Q: What surface of the target does this binder cover?

A: A largely helical face of a metal-dependent phosphohydrolase from a mine drainage metagenome, where hydrophobic side chains lie among charged ones. Every structure and binding effect here is a computed estimate, not a measurement.

Q: The target is: MQTHSVRGAEIALAYKHLAYRHDVALAIRHHHEHYDGTGYPDGLRGKAIPLCSRLISVVDSYDAMTTRRPYKASRSHHETMSVLASERGTKHDPEILDVFLSLASQWR

The starting 70-residue minibinder is: QSLYELAKEEIFYLLFRAERRGPSPSEVIRELRRERRREGFSEEERRAYRVLIRAAQLFFSYLKARRRRQ

Structure prediction before any mutation:
Amino acid sequence: MQTHSVRGAEIALAYKHLAYRHDVALAIRHHHEHYDGTGYPDGLRGKAIPLCSRLISVVDSYDAMTTRRPYKASRSHHETMSVLASERGTKHDPEILDVFLSLASQWR
Amino acid sequence: QSLYELAKEEIFYLLFRAERRGPSPSEVIRELRRERRREGFSEEERRAYRVLIRAAQLFFSYLKARRRRQ
Repeated sequence: MQTHSVRGAEIALAYKHLAYRHDVALAIRHHHEHYDGTGYPDGLRGKAIPLCSRLISVVDSYDAMTTRRPYKASRSHHETMSVLASERGTKHDPEILDVFLSLASQWR
Repeated sequence: QSLYELAKEEIFYLLFRAERRGPSPSEVIRELRRERRREGFSEEERRAYRVLIRAAQLFFSYLKARRRRQ
């Protein structure tokens, strides 16, 4: 079993970079907000949602839909892209999503 | 705290660093890909690196696209 992990090194780096700690905490707090204000925890909408939260929301949704889970069948890449496209401007920032849809065509 | 959740924290840190005086986009992605190819990683660790690479690619592509629309 590998005792080294990227996790241990990344944790040490996180503690050493206090200048970004608040920004990171806010980004994590809000990555479940929806662009139209229907998300949580604060119901932020539009660009009031931190940029990194809006970016991670799209990638996280794609990964969650395409990754096999014990109690839910995964979706194909094309099904996932269709669902994400249908959430343009509601769950997801339309500008970020447009870039994602172009970029992720290379992902399978 | 799961490894996937910690990977999200590292994604945010790397993205904030890249905006300031951090490594170039290509250096960030190259390093993440090199780390992902290490043997002995669990399925969760490999998944975390996949998400990290994709988030970095999206971030840099978005910044590039936004700059062109100014």

If the binder acquires Tyr4→Phe + Leu58→Met, which way does binding move?

A: Downward, the prediction says. Phe4 lacks the hydroxyl that hydrogen-bonds to target Asp60, while Met58 trades target Val99 for Val58 and Leu103. Either change could be responsible.

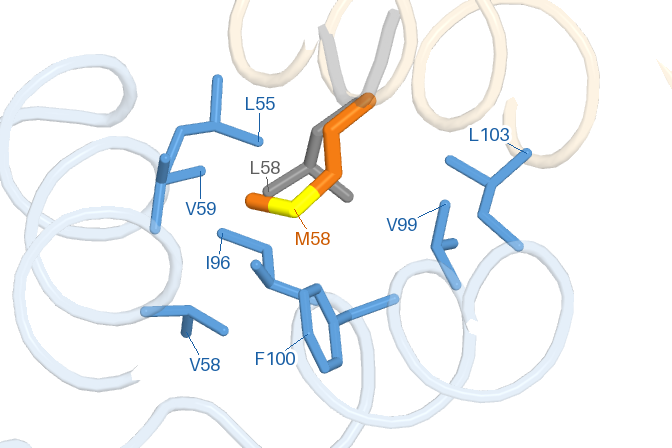
Leu58→Met, old side chain gray and new orange, with target Leu55, Val59 and Phe100 in blue. Throughout, dashed lines are the polar contacts of just the one model drawn; the text goes by what most predictions agree on, which may be fewer bonds.

Q: Would you keep or drop Phe12→Glu + Glu39→Asn?

A: Drop it; predicted binding suffers. Glu12 puts a negative charge on a hydrophobic patch near target Asp23, which probably repels it. The binder shifts, and its Lys8 loses a salt bridge to target Asp60. Position 39 makes no lasting contact.

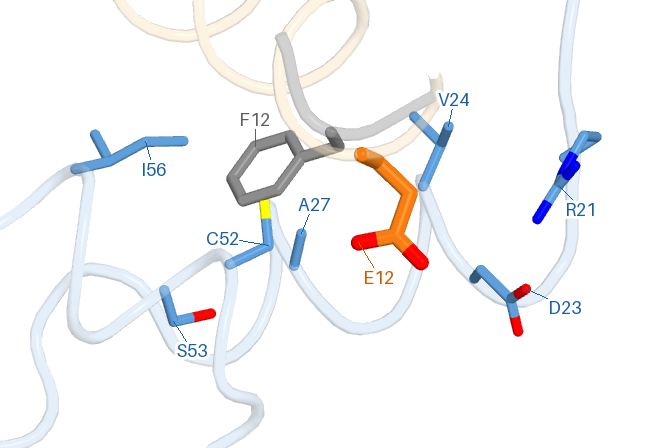
Phe12→Glu beside target Asp23, Val24 and Cys52.

Q: Does Phe12→Ala + Ala18→Ile raise, lower or preserve binding?

A: It raises predicted binding, making this variant the incumbent, the design to build on. Ala12 retains only target Val24 from the ring's broad patch, but binder Lys8 now rests against target His31 and Asp60, and binder Leu15 reaches target Leu55. Less bulk may let the helix settle, though Ile18, off the interface, could contribute.

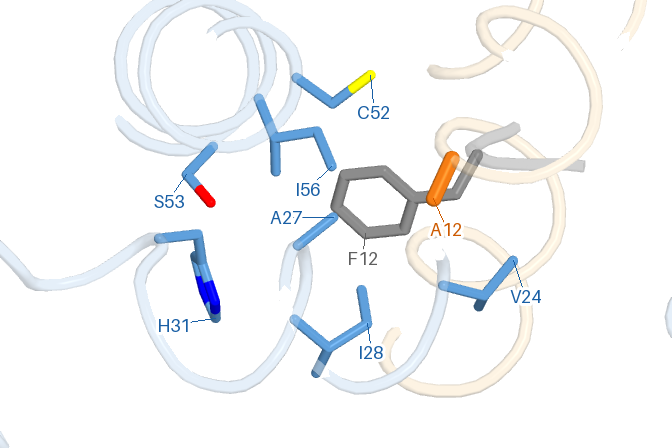
Phe12→Ala with target Val24, Ile28 and Ile56.

Q: Suppose the incumbent gains Phe16→Val + Glu19→Gln. Where does binding go?

A: Probably nowhere; the prediction is flat, so neither is adopted. Val16 still meets target Tyr20, Asp23 and Val24 but lets go of Cys52. Position 19 only grazes the surface either way.

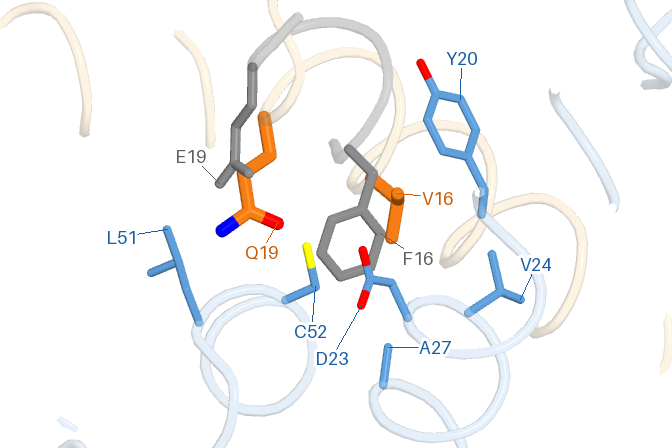
Phe16→Val + Glu19→Gln near target Tyr20, Val24 and Cys52.

Q: Is Ile11→Val + Glu19→Gln + Arg21→Glu worth keeping?

A: Keep all three; modelled binding improves. Val11 preserves the contact with target Ile56, and Glu21 hydrogen-bonds to target Tyr20, where arginine had no steady partner. Binder Glu45 and Arg66 also gain salt bridges to target Arg7 and Glu95, respectively. These polar links plausibly help, but no single change can take the credit.

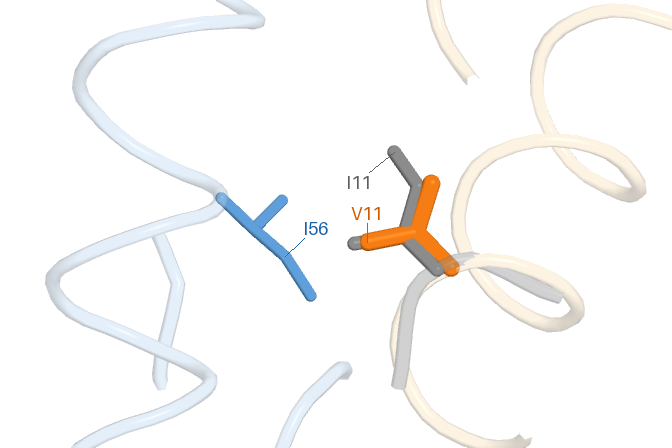
Ile11→Val next to target Ile56.

Q: What does Glu10→Met + Gln57→Arg + Tyr62→Arg do to binding?

A: It lowers it sharply in the prediction, so the incumbent stands. The variant cannot be placed reliably, leaving no new contacts to read. One possible cause is putting a charge where binder Tyr62 lies against hydrophobic target Leu51 and Ile96.

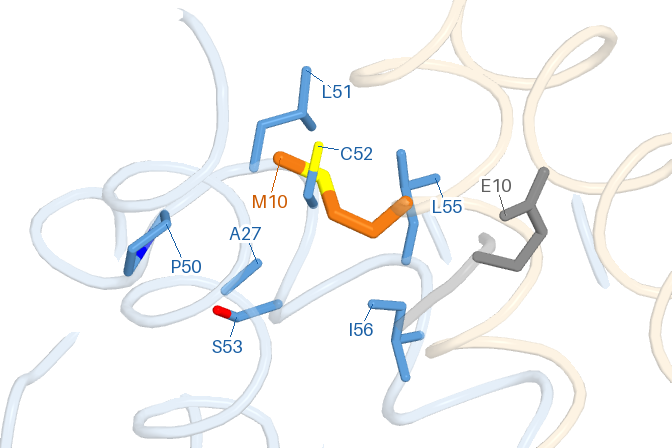
Glu10→Met, overlaid on the earlier design's pose, with target Leu51, Cys52 and Leu55.

Q: With Phe41→Leu + Arg54→Pro, which direction would binding take?

A: Steeply downward, as computed. Pro54 still touches target Trp107 but gives up arginine's packing on target Tyr62 and salt bridge to target Asp63. Proline also lacks a backbone amide hydrogen and may distort the third helix. Loop position 41 has little contact to lose.

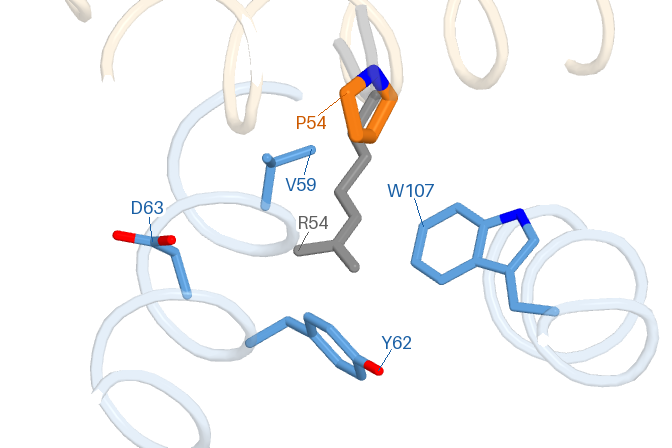
Arg54→Pro among target Tyr62, Asp63 and Trp107.

Q: Keep or drop Glu10→Val + Tyr13→Leu?

A: Drop it; expected binding weakens. Both new side chains find target Leu13, but binder Glu21 stops packing against target Tyr20, and binder Glu45 loses its bridge to target Arg7. The new contacts apparently fail to compensate.

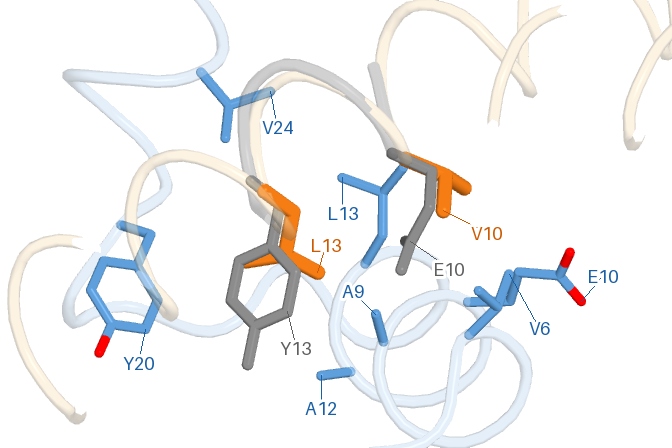
Glu10→Val + Tyr13→Leu with target Glu10, Leu13, Tyr20 and Val24.

Q: Is binding raised, lowered or preserved by Tyr4→Phe + Ala55→Lys?

A: Greatly lowered, by prediction. Lys55 forms a salt bridge with target Asp60, yet that aspartate loses its hydrogen bond from binder Tyr4 and its packing with binder Lys8. The long lysine may crowd an already occupied site.

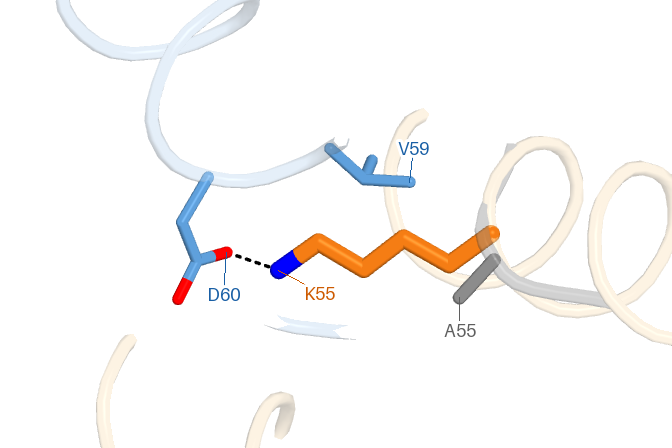
Ala55→Lys beside target Val59 and Asp60.

Q: If the incumbent takes on Glu9→Lys + Arg20→Lys, how does binding move?

A: Most likely downward, according to the model. Position 9 stays against target Ile28. Lys20 keeps target Tyr20 but loses the salt bridge to target Asp23, perhaps because it lacks arginine's reach and broad charged tip.

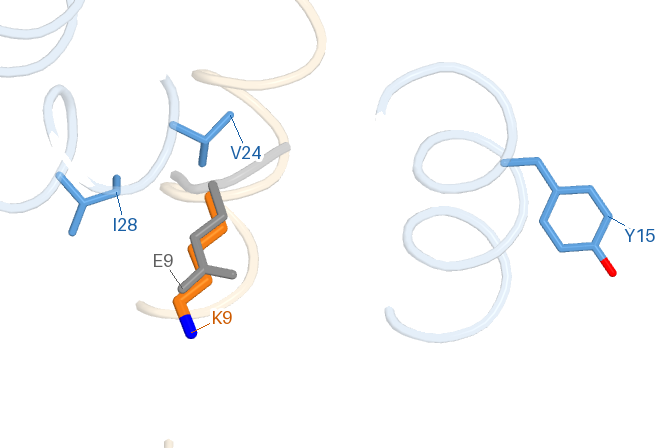
Glu9→Lys near target Tyr15, Val24 and Ile28.

Q: Would you hold on to Phe16→Met + Glu35→Leu?

A: No; predicted binding suffers. Met16 touches the same target residues as phenylalanine, and Leu35 picks up target Glu10. The contacts don't explain the decline.

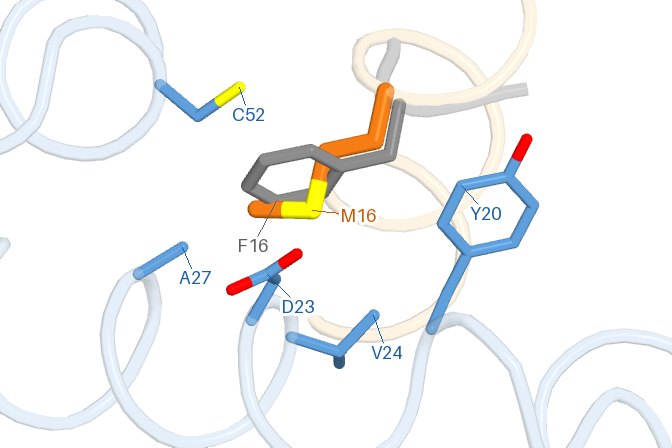
Phe16→Met with target Tyr20, Asp23, Val24 and Cys52.

Q: How does Arg38→Ile + Arg66→Lys affect binding?

A: It is predicted to preserve it, and the incumbent stays. Like arginine, Lys66 pairs with target Glu95 while sitting near the positive target Lys47. Ile38 gives up only glancing contacts, and binder Glu45 loses its bridge to target Arg7 without evident cost.

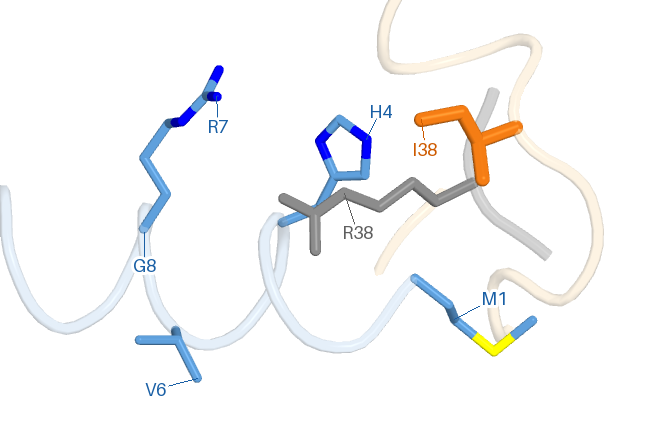
Arg38→Ile near target Val6 and Arg7.

Q: Imagine Lys8→Thr + Leu15→Arg. Which way does binding go?

A: Downward, in the model, with the binder in a different pose. Lys8's bonds to target His31 and Asp60 vanish, as does Leu15's packing on target Cys52 and Leu55. Neither replacement finds a steady partner; threonine is probably too short, and arginine too polar.

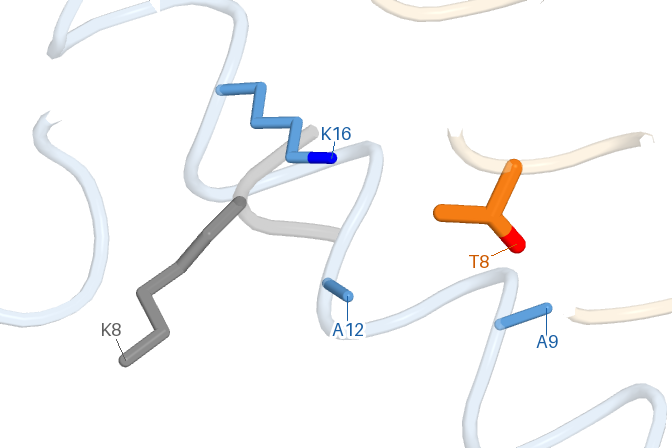
Lys8→Thr, the old binder overlaid on the new pose, with target Ala9, Ala12 and Lys16.

Q: Should Phe16→Val + Ala55→Ser be kept or dropped?

A: Kept; computed binding improves, giving a new incumbent. Val16 holds all of phenylalanine's partners, while Ser55, like alanine, just brushes target Val59. Binder Ala12, Tyr13 and Phe59 gain target Ile28, Val24 and Leu51, respectively, though some packing on target Ile56 and Asp60 goes. Repacking may explain the gain, but Val16 was neutral in its earlier combination, so it cannot be credited alone.

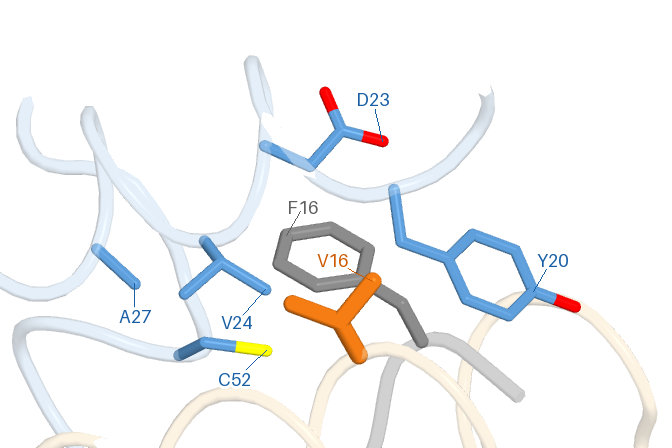
Phe16→Val with target Tyr20, Asp23, Val24 and Cys52.

Q: Does Ala7→Leu + Glu9→Lys + Pro25→Gln raise, lower or preserve binding?

A: It preserves modelled binding, so nothing carries forward. Positions 7 and 25 have no stable target contact, and position 9 meets target Ile28 with either charge, presumably through its carbon chain.

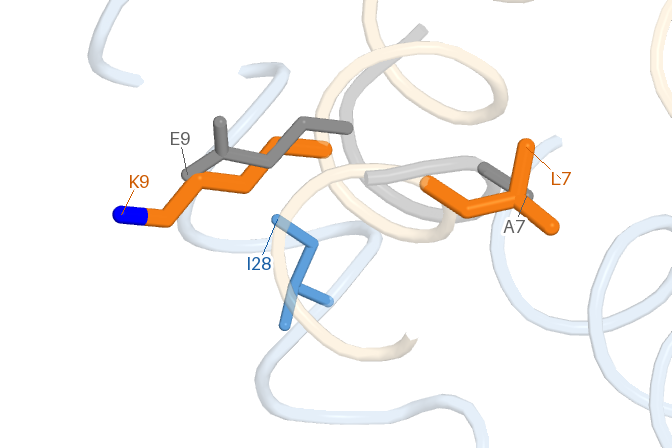
Ala7→Leu + Glu9→Lys with target Ile28.

Q: And with Glu9→Lys + Phe59→Tyr, where would binding move?

A: Probably nowhere; the prediction stays level and the incumbent remains. Lys9 again meets target Ile28, and Tyr59 covers target Leu51 and Leu55 as phenylalanine does. Lys9's presence in two neutral variants points to Arg20→Lys as the likelier cause of their joint decline earlier.

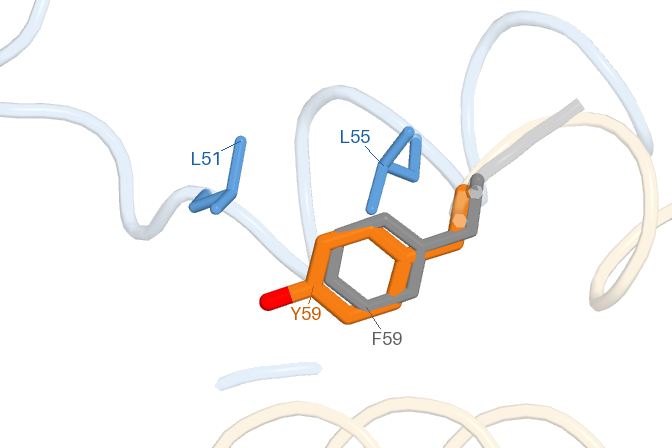
Phe59→Tyr against target Leu51 and Leu55.

Q: Which design comes out best overall?

A: The one carrying Ile11→Val + Phe12→Ala + Phe16→Val + Ala18→Ile + Glu19→Gln + Arg21→Glu + Ala55→Ser. It is predicted to bind far better than the start, with a confidently modelled interface.

Its sequence is: QSLYELAKEEVAYLLVRIQREGPSPSEVIRELRRERRREGFSEEERRAYRVLIRSAQLFFSYLKARRRRQ

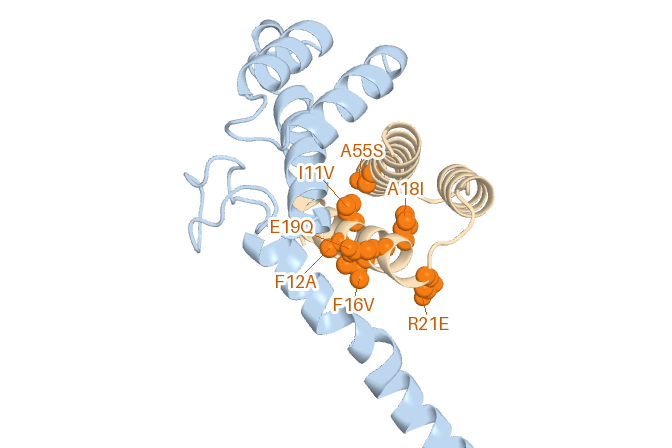
The final complex, target pale blue and binder pale orange, with side chains that differ from the start as orange spheres.

Q: What does this target want from a binder?

A: The predictions favor a hydrophobic center built from the binder's first and third helices. Leu15 covers target Cys52, Leu55 and Ile56, while binder Leu58, Phe59 and Tyr62 together cover target Leu51, Leu55, Ile96, Val99 and Phe100. Bigger is not necessarily better: binder Ala12 and Val16 both arrive in improved variants, though alongside other changes.

Around that center, they favor matched polar partners: binder Lys8 for target His31 and Asp60, Arg20 for target Asp23, Glu21 for target Tyr20, and a positive residue at binder position 66 for target Glu95. Binder position 9 appears to accept either charge.

Judging from combined changes, they disfavor charge at binder positions 12, 15 and 62, proline at 54, lysine at 55, and removing the hydroxyl of Tyr4.